The target is Cupin 2 conserved barrel domain protein.

Target sequence: MEERYYDMKSLPSKEVAPGVKGKFAHSKEMTIAWWEIEKDALLKMHSHDHEQVVNVIEGTLQVIVGDRTWILTPGSVLVIPSGVPHEAKGVTSCRVIDAFYPVREDYKE

Starting binder sequence: NNQNGNGPPSPEERARIEARLEIIAVESKALTKLLKELREAVDEGDPDAKRRQKEVRAEVRALYAEQHALYQRLAQ

Co-folded model of the target and the binder:
């Protein structure tokens, strides 16, 4: 199998919720998402079958997983198991990189 | 009809929403497994699998959109 290269900065940005924009690179098995989240922007409660690894690059992000609240700062990594409801809110403007397994086919055309 | 957007959902509406969220979880899990199988079939050159892949992606997106709205309703 050949390697695949993405220049994430040149990818189109998709606004998935007000103030929540993502860029996505897909491998055969995984999706990497680069998120830009405005202060106070909310990605409301949801779940999906994909395990998600949340990595905060810049800013402060609140993530609620079930009934637990996490305040994430740069260097924080949060693993959200498959099927577990969660929501996220920018406490400040944030830059976040998520990894998903399996690939987020629902993000594709 | 007690399905309106004003105020917290009644206990009956809450129960209906929670039941639907459970069904969405089961269905989206099954469709996610199907998408893995379809990806393999597409890689093997099955043209019908490509069309089905697009259809199932859209179905998953629709389920997640409904789920999002239901969680939003519960949060009122």
């Amino acid at each position: 199998m050949e390697e695949r290269y993405y220049d994430m900065k040149s990818l189109p940005s998709k606004e998935v919720a007000p103030g929540v924009k993502g860029k996505f690179a897909h491998s055969k098995e995984m999706t990497i998402a680069w998120w830009e989240i405005e202060k106070d922007a909310l990605l409301k409660m949801h779940s999906h079958d994909h395990e998600q690894v949340v990595n905060v690059i810049e800013g402060t992000l609140q993530v609620i997983v079930g009934d637990r609240t996490w305040i994430l700062t740069p260097g924080s990594v949060l693993v959200i198991p498959s099927g577990v409801p969660h929501e996220a809110k920018g406490v400040t403007s944030c830059r976040v990189i998520d990894a998903f397994y399996p690939v987020r086919e629902d993000y594709k055309e | 009809n007690n399905q309106n957007g004003n105020g917290p959902p009644s206990p009956e509406e809450r129960a209906r929403i929670e039941a639907r969220l459970e069904i969405i979880a089961v269905e989206s899990k099954a469709l996610t497994k199907l998408l893995k199988e379809l990806r393999e079939a597409v890689d093997e050159g099955d043209p019908d699998a490509k069309r089905r892949q697009k259809e199932v992606r859209a179905e998953v997106r629709a389920l997640y959109a409904e789920q999002h709205a239901l969680y939003q309703r519960l949060a009122q």

All structures and binding effects described here are predicted by computation, and none is measured in an experiment.

## Mutant 1

What does p.Asp43Glu + p.Val60Leu + p.Gln67Asp do to the starting binder? The mutant is predicted to bind more tightly and becomes the parent, the design on which further changes are made.

On the binder's second helix, Asp67 keeps the glutamine's hydrogen bonds to target Ser47, and Leu60 rests against target Asp106 as valine did. On the first helix, Glu43 gives up a faint contact with target Lys28. Binder Tyr64 also gains contact with target His50, which may help, but no single change can take the credit.

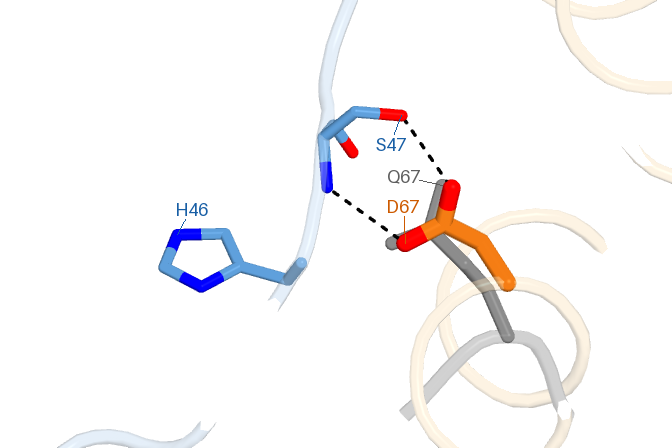
Binder change p.Gln67Asp beside target His46 and Ser47, with the old side chain gray, the new one orange and target residues blue. Each close-up shows one of several predicted models, with close polar atoms joined by dashes; a bond that most other predictions lack is treated as absent in the text.

## Mutant 2

How does the binder respond to p.Arg57Met + p.Glu59Met? It ranks far worse, so the parent stays.

In the parent, second-helix Arg57 forms a salt bridge with target Glu105 and lies against target Lys108, while binder Glu59 has no lasting partner on the target. Losing the bridge is a plausible cause, but the mutant cannot be placed reliably on the target, and its contacts are unknown.

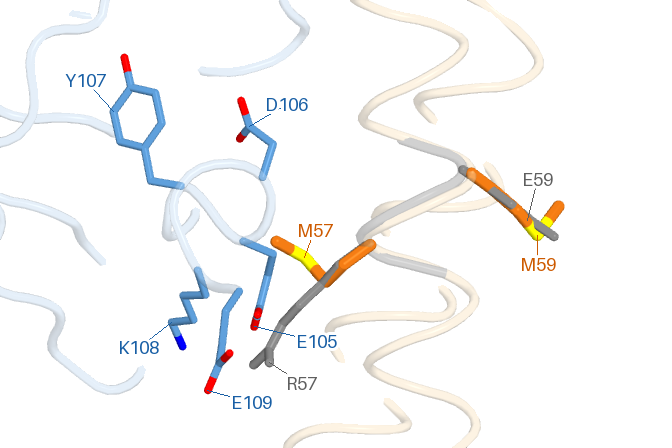
Changes p.Arg57Met + p.Glu59Met, overlaid on the parent's pose near target Glu105 through Glu109.

## Mutant 3

What follows from shortening a first-helix side chain with p.Leu35Ala? Predicted affinity is much lower, and the change is set aside.

Alanine still touches target Glu105, as leucine did. The losses appear on the other helix, where binder Leu60 leaves target Asp106 and binder Tyr64 loses a hydrogen bond to the backbone of target Asp49. The smaller side chain may alter how the helices sit in this parent.

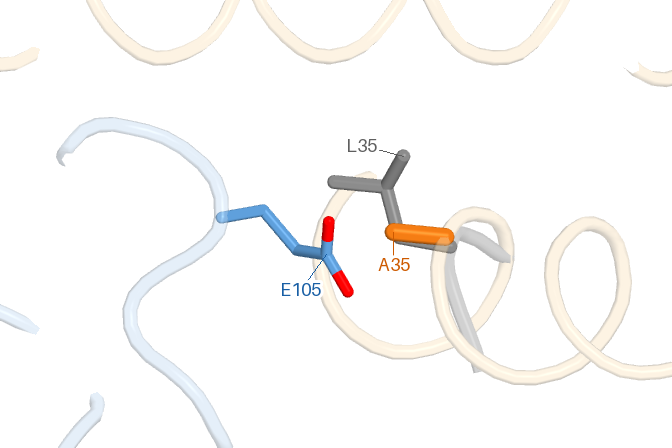
Change p.Leu35Ala next to target Glu105.

## Mutant 4

How does p.Leu35Met + p.Arg39Lys + p.Arg61Gln compare with the parent? The modelled interface deteriorates sharply, and none of the changes is kept.

Binder Met35 still meets target Glu105, and Gln61 retains the arginine's contacts while adding a hydrogen bond to the backbone of target Asp106. Binder Lys39 keeps the salt bridge to target Glu105, but loses the one to Glu29 and sits near the positive Lys108. Binder Lys36 also parts from Glu29, so poorer charge pairing may contribute.

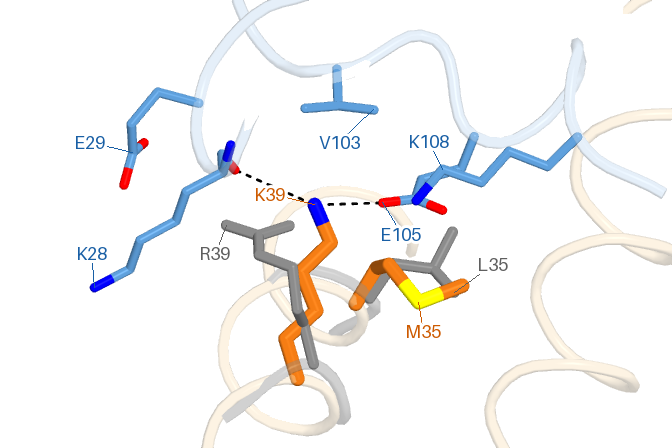
Changes p.Leu35Met + p.Arg39Lys among target Lys28, Glu29, Val103, Glu105 and Lys108.

## Mutant 5

What is the effect of p.Arg57Gln + p.His68Tyr? Predicted affinity is about the same, and the parent is retained.

Binder Gln57 offers target Glu105 a hydrogen bond in place of a salt bridge, and binder Lys36 and Arg39 lose bridges to target Glu29 and Glu105, respectively. Meanwhile, Tyr68 lies against target Leu43, Lys44 and His46 and bonds to the Lys44 backbone, where histidine only grazed Met45. The gains and losses may cancel.

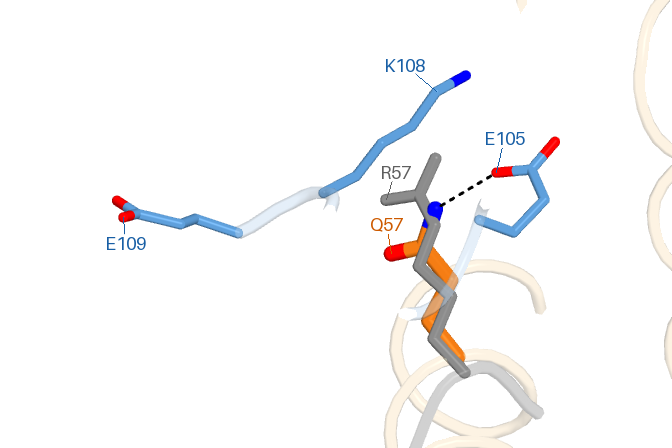
Change p.Arg57Gln with target Glu105, Lys108 and Glu109.

## Mutant 6

Where does p.Glu37Ala + p.Arg57Gln + p.Asp67Ser leave the design? It is a far poorer predicted binder and is dropped.

No dependable bound arrangement emerges. In the parent, Glu37 has no stable target contact, Arg57 pairs with target Glu105, and Asp67 hydrogen-bonds to target Ser47. Disturbing both polar sites together may be too much, though the individual effects cannot be separated.

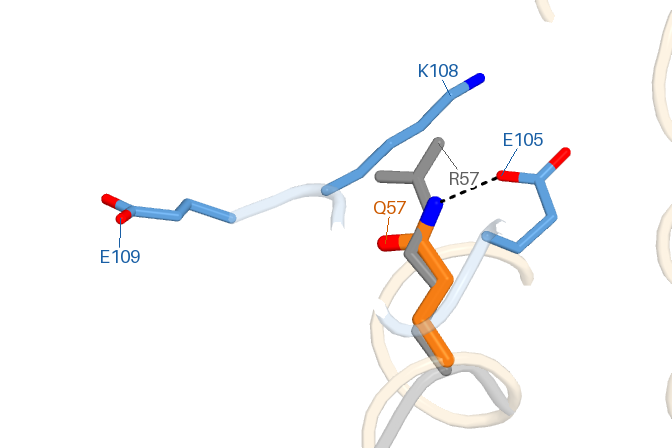
Change p.Arg57Gln near target Glu105, Lys108 and Glu109.

## Mutant 7

What happens with p.Arg39Pro + p.Glu40Leu + p.Arg61Ala? The mutant ranks far worse, leaving the parent in place.

Its position on the target is uncertain. The parent's Arg39 bridges to target Glu29 and Glu105 and bonds to the Lys28 backbone, while its Arg61 engages target Asp106 and Lys108. Binder Glu40 has no regular partner. Proline and alanine cannot supply arginine's polar interactions, and proline may also distort the first helix.

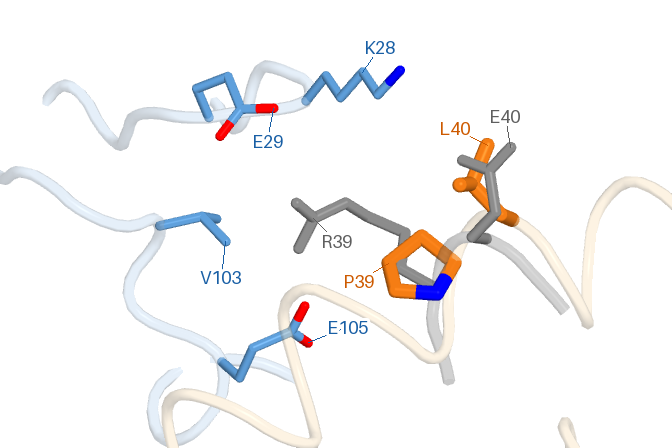
Changes p.Arg39Pro + p.Glu40Leu, superimposed on the parent's pose beside target Lys28, Glu29, Val103 and Glu105.

## Mutant 8

And what of a proline in the second helix, p.His68Pro? The modelled interface improves, making this the new parent.

Histidine only skimmed target Met45, and proline makes similarly light contact with Lys44, Met45 and His46. Its neighbours change more: binder Asp67 shifts its packing from target Ser47 to His46, and binder Tyr71 gains packing and a hydrogen bond with Ser47, although binder Gln72 leaves target Lys44. Proline usually strains a helix, but here it may let nearby side chains settle more favorably.

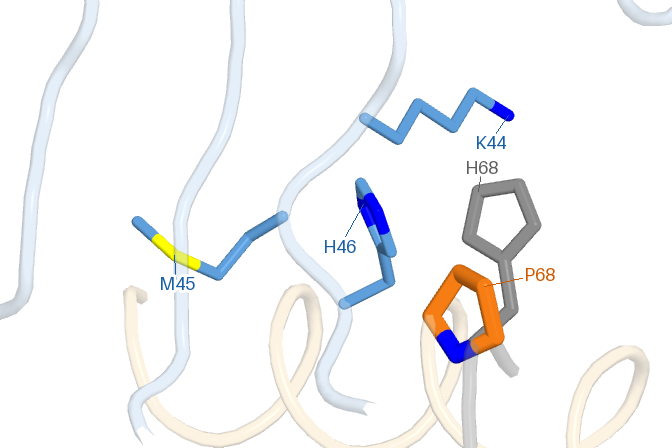
Change p.His68Pro beside target Lys44, Met45 and His46.

## Mutant 9

How does p.Arg57Gln + p.Pro68His + p.Tyr71Trp fare? It is predicted to bind much more weakly and is not carried forward.

Binder Trp71 preserves most of the tyrosine's contacts, including the hydrogen bond to target Ser47, but no longer packs against that residue. Binder Gln57 and Lys36 lack the parent's salt bridges to target Glu105 and Glu29. Restoring His68 also undoes the previous gain, so several costs may add up.

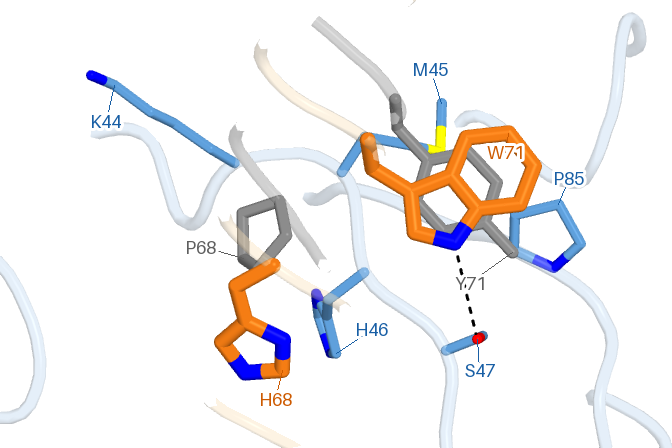
Changes p.Pro68His + p.Tyr71Trp with target Lys44 through Ser47 and Pro85.

## Mutant 10

What does an aromatic ring bring in p.Arg61Tyr? Predicted affinity is far lower, so Arg61 stays.

From the second helix, arginine lies against target Asp106 and hydrogen-bonds to the backbone of Lys108. Tyrosine loses that bond and merely brushes target Lys14 and Asp106. The rigid ring probably cannot follow the path that a flexible hydrogen-bond donor takes to the backbone.

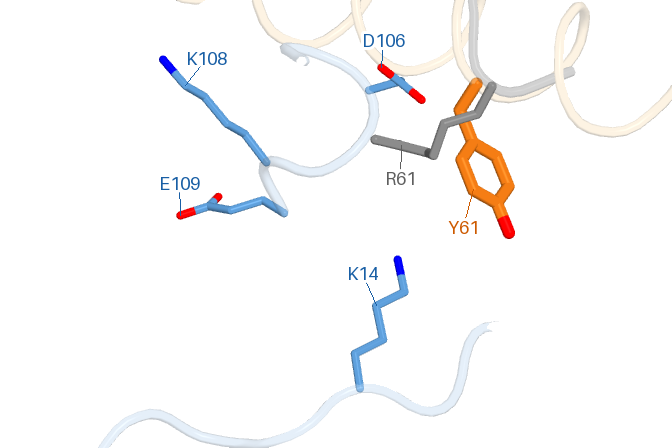
Change p.Arg61Tyr among target Lys14, Asp106, Lys108 and Glu109.

## Mutant 11

What comes of p.Leu35Ala + p.Gln53Leu? This mutant is a better predicted binder, and both changes enter the parent.

Binder Ala35 maintains contact with target Glu105, and Leu53 lightly touches it, whereas glutamine had no steady partner. Binder Leu60 moves from target Asp106 to Glu105 as well.

Alanine alone was very costly in mutant 3, and the same contacts are lost here, so those losses do not explain the reversal. Leu53 may replace nonpolar bulk removed at position 35, but this parent also carries Pro68, so its role is not isolated.

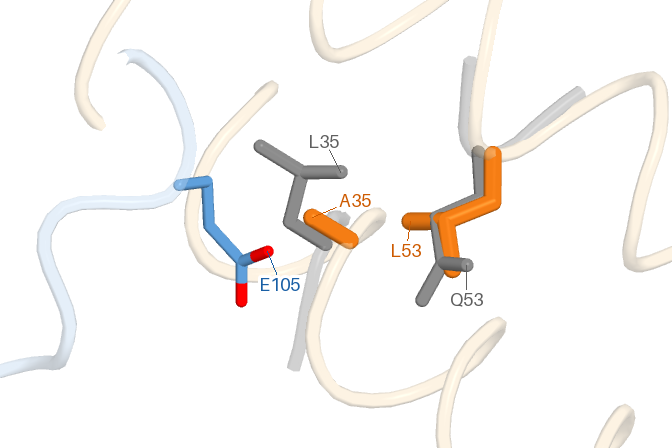
Changes p.Leu35Ala + p.Gln53Leu around target Glu105.

## Mutant 12

What if p.Asp67Gln restores the starting residue? The ranking is essentially unchanged, and the parent keeps Asp67.

Both residues touch target His46 and hydrogen-bond to the side chain and backbone of Ser47. Elsewhere, contacts are traded: binder Arg61 gains a bond to the backbone of target Asp106, for example, while binder Tyr64 leaves target His50. A negative charge appears unnecessary at position 67.

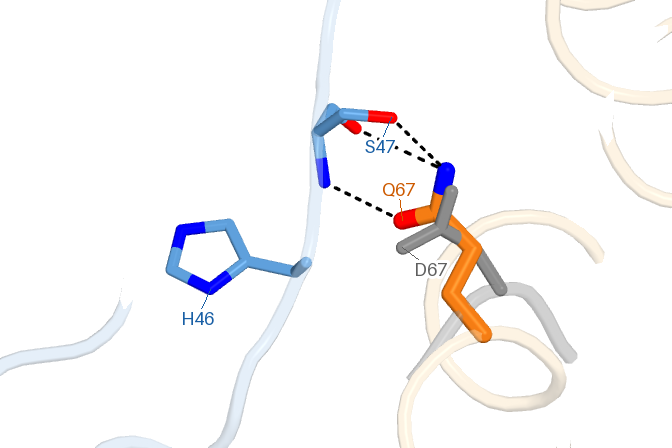
Change p.Asp67Gln facing target His46 and Ser47.

## Mutant 13

How does reversing the charge with p.Asp67Arg play out? The mutant is predicted to bind far more weakly and is discarded.

Arginine still hydrogen-bonds to target Ser47, but neither it nor binder Pro68 retains packing against target His46. The hydrogen bonds alone therefore seem insufficient, and arginine's length or positive charge may prevent a close fit to this loop.

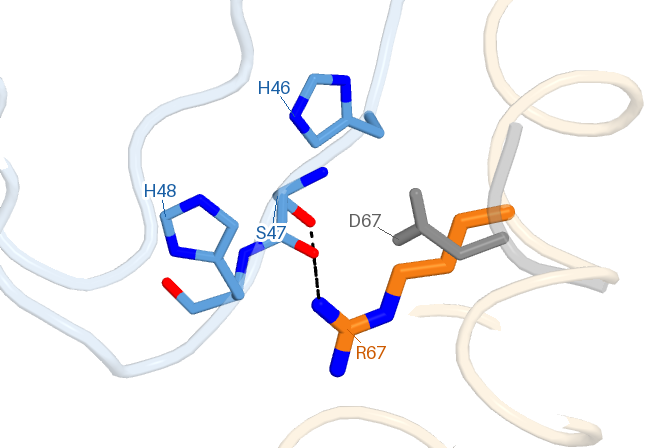
Change p.Asp67Arg alongside target His46, Ser47 and His48.

## Mutant 14

What results from removing one aromatic side chain and adding another, in p.Tyr64Ser + p.Pro68Trp? The modelled interface deteriorates, and the parent stands.

Binder Tyr64 spans target His48, His50 and Asp106, whereas serine scarcely reaches Asp106. Trp68 adds contact with target Leu43 and Lys44, but binder Asp67 leaves target His46 and binder Tyr71 loses its bond to target Ser47. The added surface apparently fails to repay these losses.

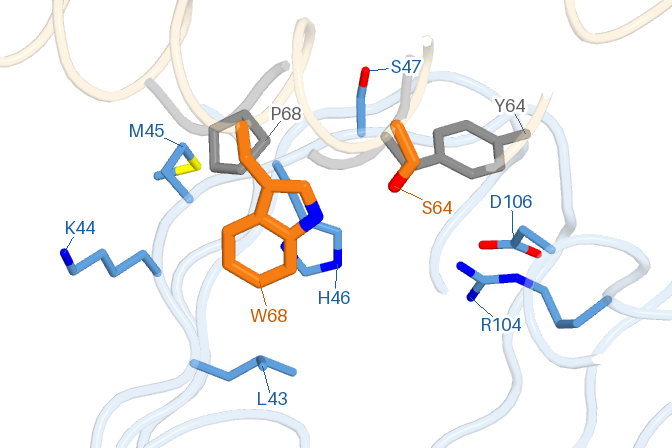
Changes p.Tyr64Ser + p.Pro68Trp with target Leu43 through Ser47, Arg104 and Asp106.

## Mutant 15

What does the nonpolar replacement p.Asp67Leu do? It gives a much poorer predicted binder, so Asp67 remains.

Leucine is close to aspartate in shape and still lies against target His46 and Ser47, but its side chain cannot form hydrogen bonds. Binder Pro68 also loses contact with His46. Leaving the polar groups of Ser47 without this partner probably accounts for much of the cost.

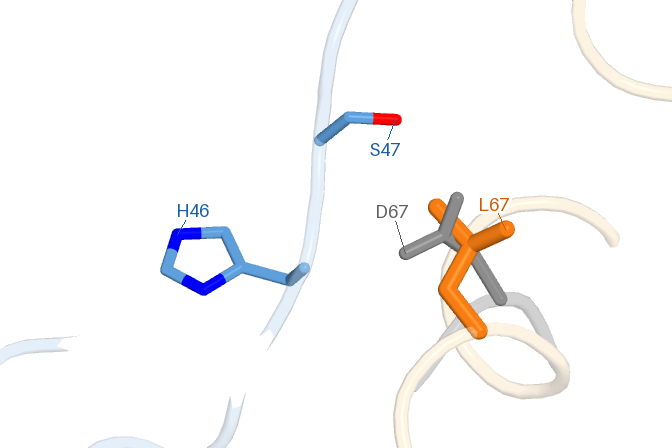
Change p.Asp67Leu next to target His46 and Ser47.

## Mutant 16

Where does p.Arg39Tyr + p.Asp67Glu rank? It ranks far worse than the parent, and neither change is adopted.

The modelled complex is too uncertain to read new contacts from. Tyrosine cannot reproduce the salt bridge from binder Arg39 to target Glu105, and glutamate lengthens the side chain that bonds to target Ser47. Since the similarly sized glutamine is tolerated at 67, position 39 is the likelier cause, though this is only an inference.

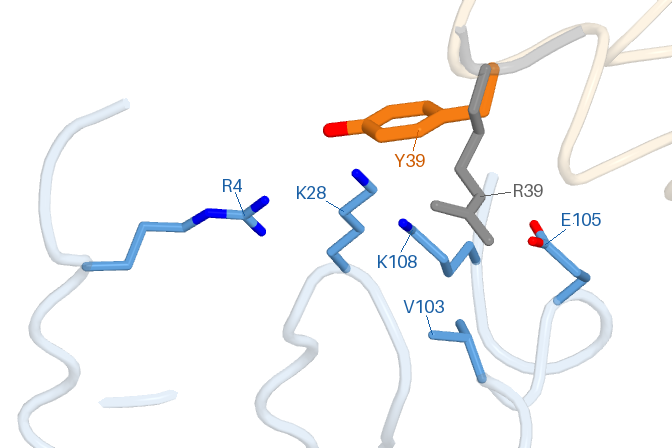
Change p.Arg39Tyr, placed on the parent's pose near target Arg4, Lys28, Val103, Glu105 and Lys108.

## Mutant 17

How does the design take p.Arg39Phe + p.Asp67Asn + p.Pro68Ser? Its predicted affinity is lower, and the parent is kept.

Binder Asn67 preserves the hydrogen bonds to target Ser47, and Ser68 exchanges proline's contact with target His46 for a bond to the Met45 backbone. Phe39 finds no lasting partner, giving up arginine's links to target Lys28 and Glu105. That loss is a plausible cause, although binder Leu60 and Tyr64 also lose some packing.

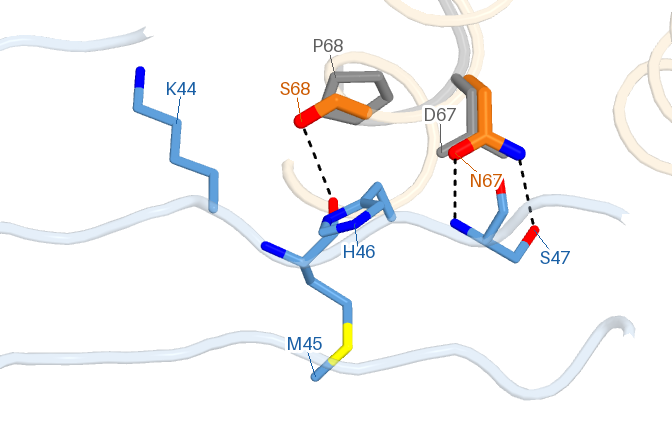
Changes p.Asp67Asn + p.Pro68Ser beside target Lys44, Met45, His46 and Ser47.

## What the predictions favor

The best design overall is mutant 11, which ranks far better than the start and has a confidently modelled interface. It carries p.Leu35Ala + p.Asp43Glu + p.Gln53Leu + p.Val60Leu + p.Gln67Asp + p.His68Pro.

Final binder sequence: NNQNGNGPPSPEERARIEARLEIIAVESKALTKLAKELREAVEEGDPDAKRRLKEVRAELRALYAEDPALYQRLAQ

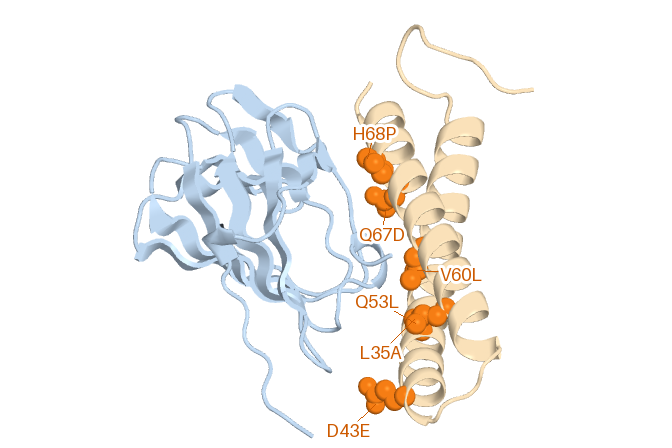
The whole final complex, with the target pale blue, the binder pale orange and side chains that differ from the start as orange spheres.

The predictions favor a binder that holds two regions of the target. Around the target's acidic Glu29, Glu105 and Asp106, they favor long, positive side chains: binder Lys36, Arg39 and Arg57 for salt bridges, and Arg61 for packing and a backbone hydrogen bond. Binder Ala35, Leu53 and Leu60 add nonpolar contact near target Glu105, with the alanine favored only in the design that also has Leu53 and Pro68.

Along the target loop from Met45 to His50, they favor aromatic packing from binder Tyr64 and Tyr71, proline at 68, and aspartate or glutamine at 67 to bond with target Ser47 while staying against His46.

They argue against leucine or arginine at binder position 67, tyrosine at 61, and shrinking position 35 without supporting changes. Replacing Arg39, Arg57 or Tyr64 also looks risky, although that evidence comes only from combined changes, and Gln57 is tolerated alongside Tyr68.